# Minibinder replacements against VirB7

The target is the bacterial type IV secretion system putative lipoprotein VirB7.

Target sequence: MKKIIFITLFVFAVTACNSQQPPMNAIPENSVPSIDDRSYKLGGIGAFGEMVNVGIKKLALSAALSPEDMDALIEEATRVAKRNNVEIYREKDFLVTDLFPASVTDGKHVLVIYKGETKQEYLDLKIKKAKLVASNQYTGLAREEIARQFGAMLSYPKWKINELINNNNSE

Starting binder: MSEDEKLYEELYKISSKVYSKENTEKRIKFIKKHIKRIKFAKKNGVKFPMSIREAAYNIKKAMQ

A model of the two together, with the target as the first chain:
Amino acid sequence: MKKIIFITLFVFAVTACNSQQPPMNAIPENSVPSIDDRSYKLGGIGAFGEMVNVGIKKLALSAALSPEDMDALIEEATRVAKRNNVEIYREKDFLVTDLFPASVTDGKHVLVIYKGETKQEYLDLKIKKAKLVASNQYTGLAREEIARQFGAMLSYPKWKINELINNNNSE
Amino acid sequence: MSEDEKLYEELYKISSKVYSKENTEKRIKFIKKHIKRIKFAKKNGVKFPMSIREAAYNIKKAMQ
Repeated sequence: MKKIIFITLFVFAVTACNSQQPPMNAIPENSVPSIDDRSYKLGGIGAFGEMVNVGIKKLALSAALSPEDMDALIEEATRVAKRNNVEIYREKDFLVTDLFPASVTDGKHVLVIYKGETKQEYLDLKIKKAKLVASNQYTGLAREEIARQFGAMLSYPKWKINELINNNNSE
Repeated sequence: MSEDEKLYEELYKISSKVYSKENTEKRIKFIKKHIKRIKFAKKNGVKFPMSIREAAYNIKKAMQ
């Protein structure tokens, strides 16, 4: 009974108030009253793990958490990922692009939820950006392309990628 | 045809404009699975502040 109700509330919490979803694949906080914050975060990892496992998403991301909160969560998050036949990678230096404001992840950790080679695709994109930065070429169309490649890796449709970039550019 | 069947046909048409046939089928299967869970919880007294139709569209949106 509790497990079934918990799983259902988790799915409901993921879908509630989605018109104001955070800029990442995070579960909206405070969408359903009385849900424990830890259970809410673990539920998000489980839902995105399920999506990655069945191939709906190539890569998914947890909410950005402080190192302390991530330390407290990581052991159970790993068990949740394993139950969904996916892996997690604790990213401490998140790939910052025009897809999301840098402040969302500054000083925080993100779990990269993946299956197969998509973790390496993410790391390769980090290297690609780093080379552009090092050669003073991380501007204009090249910079936009990095954001678009990251958005495609997260399986966003083109209209969503456009929306995210436009919203971030209105700084 | 049931209301649910009409809903899933509608969602299929929307998804198929953006995603491949294979990906669309996975997405609809995922929505159906979670709608069944929501219906089970409602039958057991859990209250949701939205209709089944609204829930399905919210799940679709979260999958993007």

All structures here are computer models, and every effect on binding is predicted from them rather than measured.

## Positions across the binder's helices

Step 1. In the A41S+I59Y variant, predicted recognition of the target is poorer than in the starting design, which remains the parent, the best design so far. Binder Ala41 in helix 2 only grazes target Thr8, and binder Ile59 in helix 3 has no steady partner. The variant cannot be placed reliably, so contacts do not explain the loss.

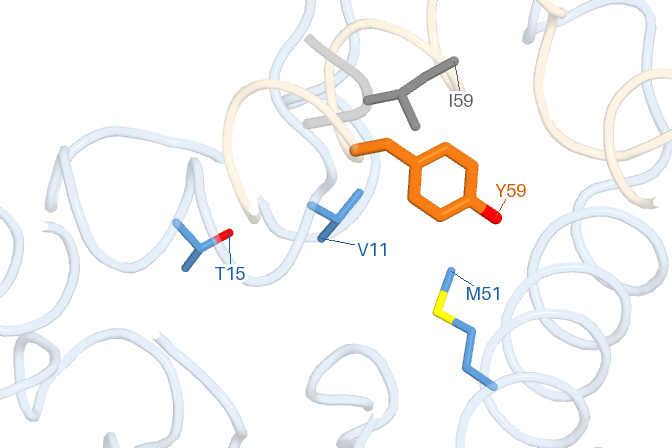
I59Y near target Val11, Thr15 and Met51, with the old side chain gray, the new one orange and target residues blue. These views use one predicted model apiece and draw its polar contacts as dashes; a bond that most other predictions lack is treated as absent in the text.

Step 2. Incorporating V18D is predicted to reduce affinity sharply. Binder Val18 in helix 1 rests against target Pro157, while the variant has no dependable binding position. In this parent, a charge beside the nonpolar proline ring may cost more than it returns. Val18 stays.

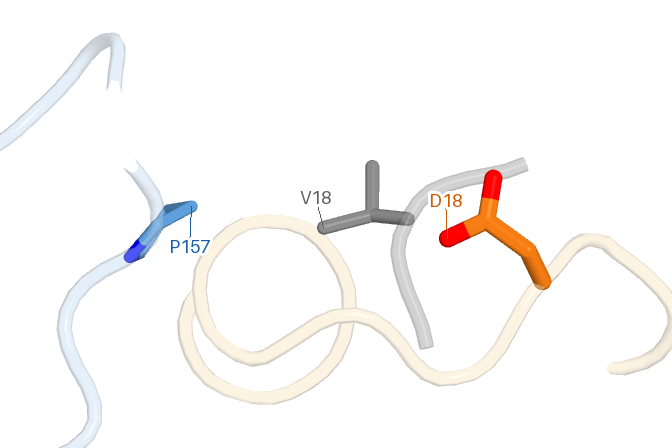
V18D overlaid on the parent's pose, beside target Pro157.

Step 3. Against the target, the K26Y variant performs worse than the parent in the model and is dropped. Binder Lys26 in helix 2 brushes target Val54, Gly55 and Ile56. A bulky ring may fit poorly there, though the variant's placement is too uncertain to tell.

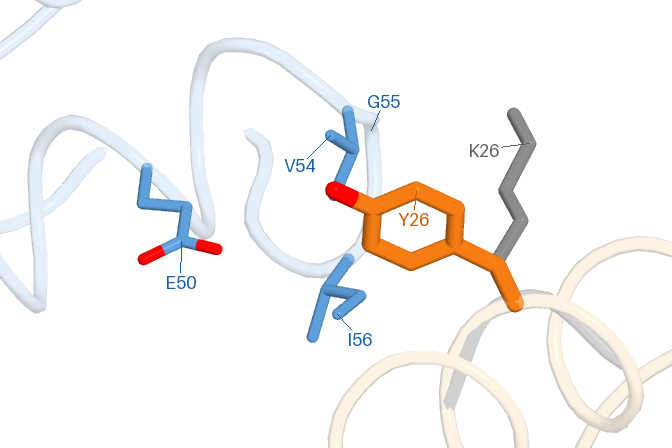
K26Y overlaid on the parent's pose, near target Val54, Gly55 and Ile56.

Step 4. Consider Y57F. It leaves predicted binding about the same. Neither tyrosine nor phenylalanine at this helix 3 position touches the target steadily, so the hydroxyl probably contributes little. The parent keeps Tyr57.

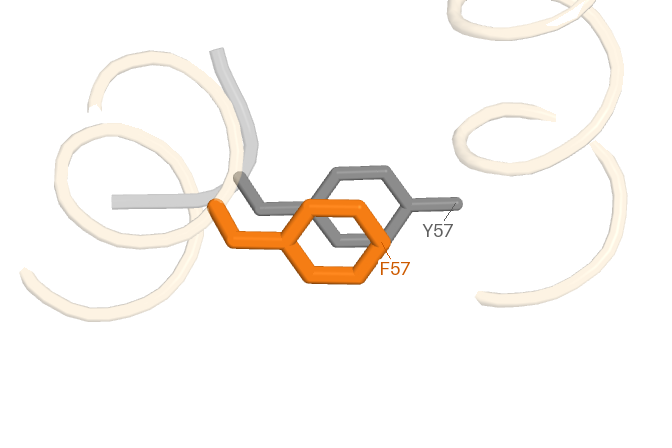
Y57F, with no target residue close enough to draw.

Step 5. If you make Y19A+H34Y in this binder, predicted binding goes far down. Binder Tyr19, in a loop, skims target Ser155 and Pro157, and binder His34 in helix 2 hydrogen-bonds to target Glu50. A larger tyrosine might disrupt that bond, but with paired replacements and no reliable pose, the cause stays open. Neither is kept.

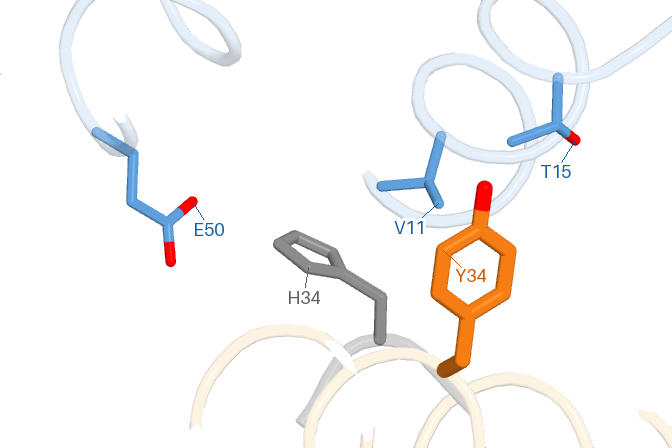
H34Y overlaid on the parent's pose, near target Val11, Thr15 and Glu50.

## The ends of helix 2

Step 6. In the F40Y variant, predicted recognition of the target is better. Binder Phe40 lies against target Ile4, whereas Tyr40 reaches both Ile4 and Ile7. Elsewhere, binder Ala62 gains contact with target Val14. Tyrosine keeps the aromatic ring and extends it with a hydroxyl, which may seat the binder better along this hydrophobic target helix. This variant becomes the parent.

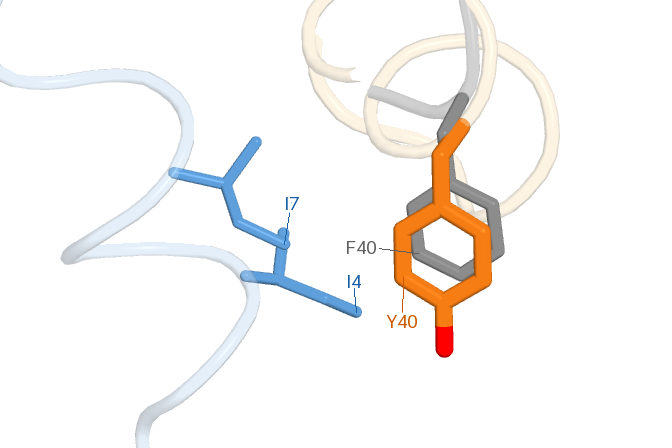
F40Y beside target Ile4 and Ile7.

Step 7. Incorporating N23Q+K26I is expected to boost affinity. Binder Asn23 only grazes target Gly55 and Ile56, but the longer Gln23 hydrogen-bonds to the Gly55 backbone. Binder Lys26, which in this parent bonds to the backbone of target Val54, gives way to an isoleucine nestled against target Ile56.

The pose shifts: binder Arg27 gains a hydrogen bond to the Ile56 backbone, while binder Lys33 and Phe48 lose their packing with target Glu50 and Phe12, respectively. This target loop seems to suit a mix of backbone bonding and hydrophobic cover, although neither replacement can be credited alone. Both carry forward.

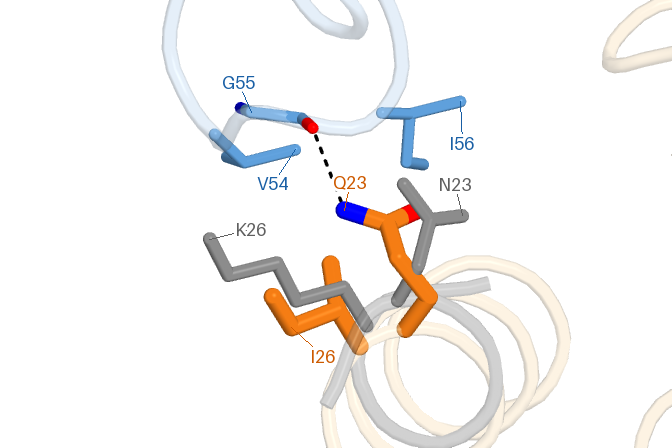
N23Q+K26I beside target Val54, Gly55 and Ile56.

## The loops, helix 3 and the face of helix 2

Step 8. Against the target, the F48Y+N58V variant is predicted to perform far worse than the parent. Binder loop residue Phe48 lightly touches target Phe10 and Ala13, and binder Asn58 in helix 3 has no persistent contact. These sparse contacts do not explain the drop, and the variant finds no convincing pose. It is discarded.

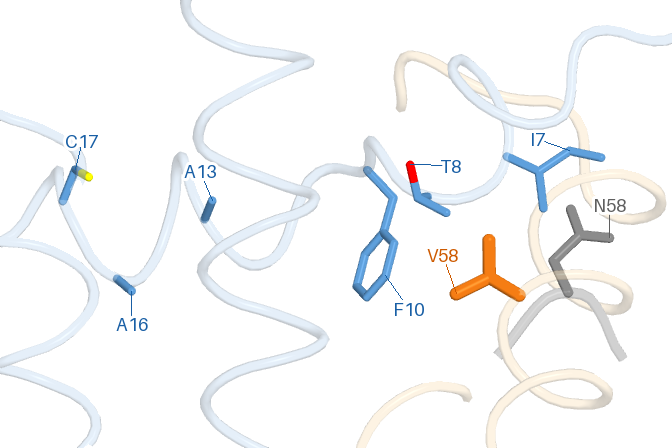
N58V with target Phe10, Ala13, Ala16 and Cys17 among the residues drawn.

Step 9. Take M63L. It hurts predicted binding. Binder Met63 in helix 3 sits against target Met51 and Ile56, and Leu63 keeps the same partners in a shifted pose. The contacts alone give no reason, but flexible, unbranched methionine may fit this patch better than branched leucine. Met63 stays.

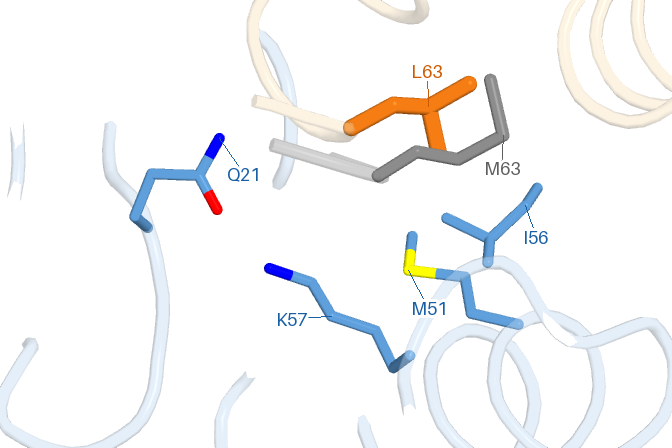
M63L near target Met51, Ile56 and Lys57.

Step 10. If you make Y19I+F48W, computed binding falls steeply. Both binder loop positions make only glancing contact in the parent, Tyr19 with target Pro157 and Phe48 with target Phe10 and Ala13. With no trustworthy model of the variant complex, the loss cannot be traced to either change in shape. The parent stands.

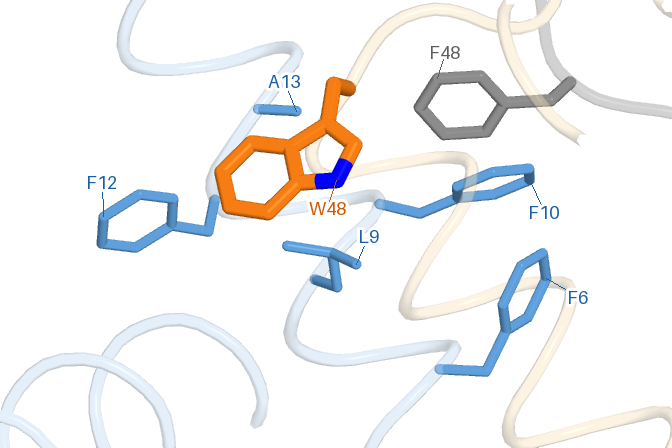
F48W overlaid on the parent's pose, near target Phe10, Phe12 and Ala13.

Step 11. In the R37E+N58R variant, predicted recognition is much poorer. Binder Arg37 in helix 2 forms a salt bridge with target Glu50, whereas Glu37 has no steady contact. Binder position 58, previously unengaged, now bridges to Glu50 through its arginine and leans on target Ala47 and Met51, in a different pose. Charge repulsion and the relocated arginine may together draw the binder into a less favorable arrangement. Neither replacement is kept.

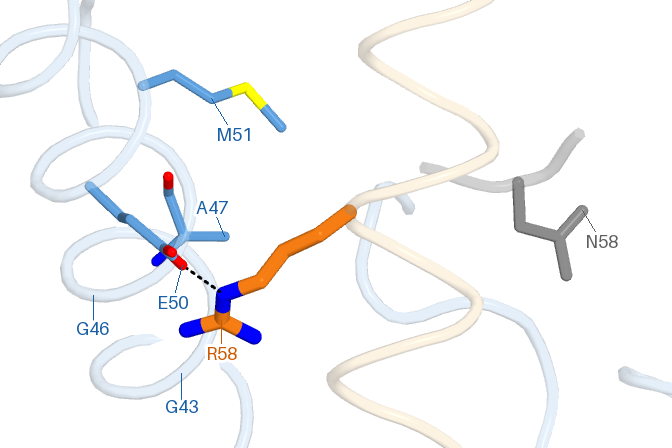
N58R near target Ala47, Glu50 and Met51, with the old binder laid onto the new pose.

Step 12. Incorporating I38K+N58L is predicted to reduce affinity greatly, so the parent is unchanged. Neither binder Ile38 in helix 2 nor Asn58 touches the target consistently in the parent, and the variant's position is unresolved. The contacts offer no explanation.

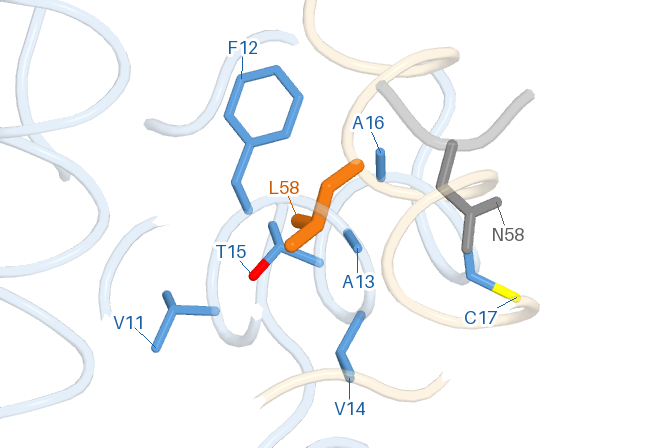
N58L overlaid on the parent's pose, near target Val11 through Cys17.

Step 13. Against the target, the F30R variant performs far worse than the parent in the prediction. Binder Phe30, midway along helix 2, presses against target Glu50, Met51 and Ile56. Arginine could in principle pair with the glutamate, yet no credible pose emerges. This largely nonpolar patch probably prefers an aromatic ring to a charge. Phe30 stays.

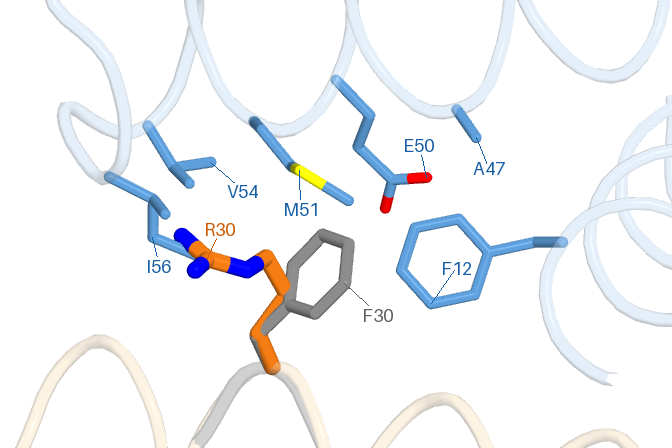
F30R overlaid on the parent's pose, near target Glu50, Met51 and Ile56.

## Around target Pro157

Step 14. Now for K47R+Q64I. The pair helps predicted binding. Binder loop residue Lys47 has no steady partner, and Arg47 just brushes target Asn30. At the binder's C-terminus, Gln64 rests on target Trp159, while Ile64 lies against target Pro157, Trp159 and Lys160 and makes a backbone hydrogen bond to target Lys57 as the pose shifts. Broader nonpolar packing is a plausible source of the gain, though it is not tested alone. Both replacements enter the parent.

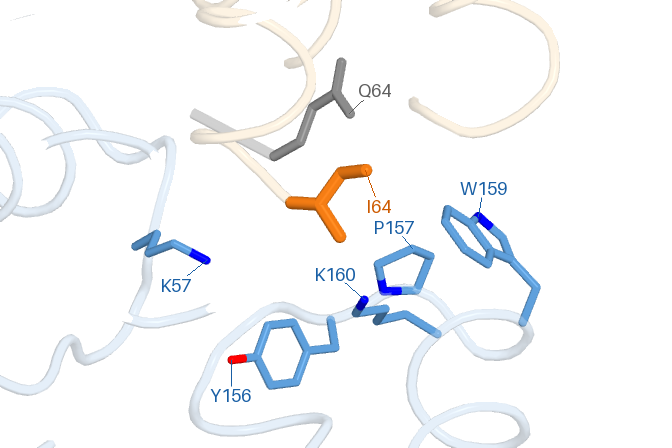
Q64I among target Lys57, Pro157, Trp159 and Lys160.

Step 15. If you make V18D+P49K in this binder, predicted binding goes up, and both are kept. Binder Val18 now only skims target Pro157. In a shifted pose, Asp18 packs against that proline and hydrogen-bonds to target Trp159, whose indole NH can donate to a carboxylate. Binder loop position 49 has no steady contact as proline or lysine.

V18D alone is strongly unfavorable in step 2. The intervening replacements, or P49K itself, may position the aspartate where it can find a polar partner.

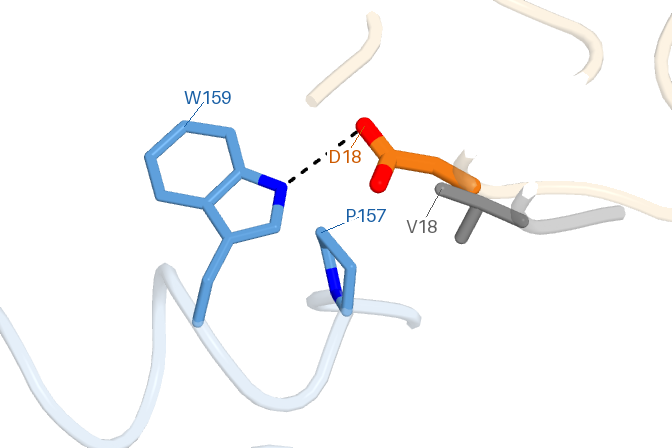
V18D beside target Pro157 and Trp159.

Step 16. In the Y19E+R37L variant, modelled recognition is far poorer. Binder Tyr19 grazes target Pro157, while binder Arg37 lies along target Ile7 and forms a salt bridge with target Glu50. Leucine cannot supply that bridge, which may matter, but the variant lacks a reliable pose and binder Glu19 could also contribute. The parent is retained.

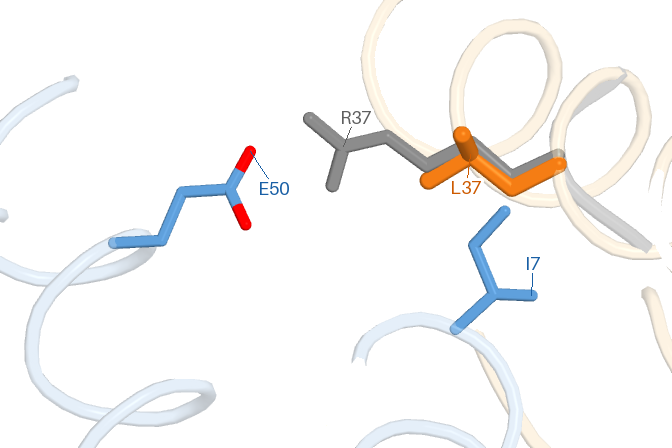
R37L overlaid on the parent's pose, near target Ile7 and Glu50.

## The whole interface

The best design comes from step 15 and carries V18D+N23Q+K26I+F40Y+K47R+P49K+Q64I. It is predicted to bind far better than the starting design, with a confidently modelled interface.

Final binder: MSEDEKLYEELYKISSKDYSKEQTEIRIKFIKKHIKRIKYAKKNGVRFKMSIREAAYNIKKAMI

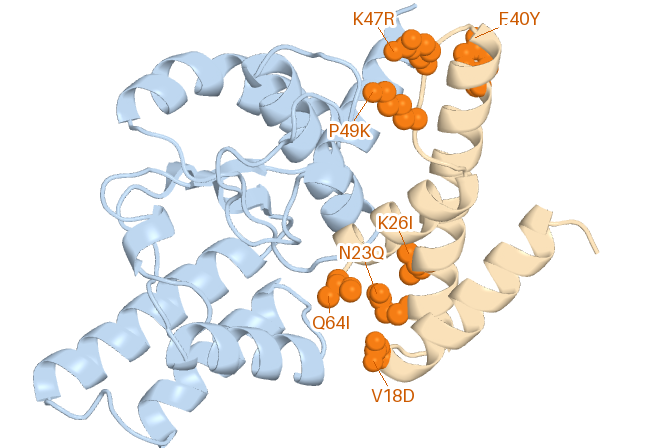
The final complex, with the target pale blue, the binder pale orange and side chains that differ from the start as orange spheres.

The predictions favor mostly hydrophobic cover along the target's N-terminal helix. Binder Tyr40 and Val46 meet target Ile4, binder Ile38 and Phe48 meet target Val11, and binder Ala62 and Met50 meet target Val14 and Thr15, respectively.

Around target Glu50, they favor positive charges and hydrogen-bond donors, supplied by binder Lys33, His34 and Arg37. The neighboring target Met51 and Ile56 patch suits nonpolar binder residues, namely Ile26, Phe30 and Met63, while binder Gln23 and Arg27 bond to the backbone of target Gly55 and Ile56. At target Pro157 and Trp159, the favored design has an aliphatic side chain at binder position 64 and a hydrogen-bond acceptor at 18, where aspartate's value depends on the rest of the sequence.

The predictions argue against arginine at binder position 30, tyrosine at 26 and leucine at 63. They also disfavor every variant that replaces binder Tyr19, His34, Arg37, Phe48 or Asn58, although those replacements all come in pairs, so their individual costs remain uncertain.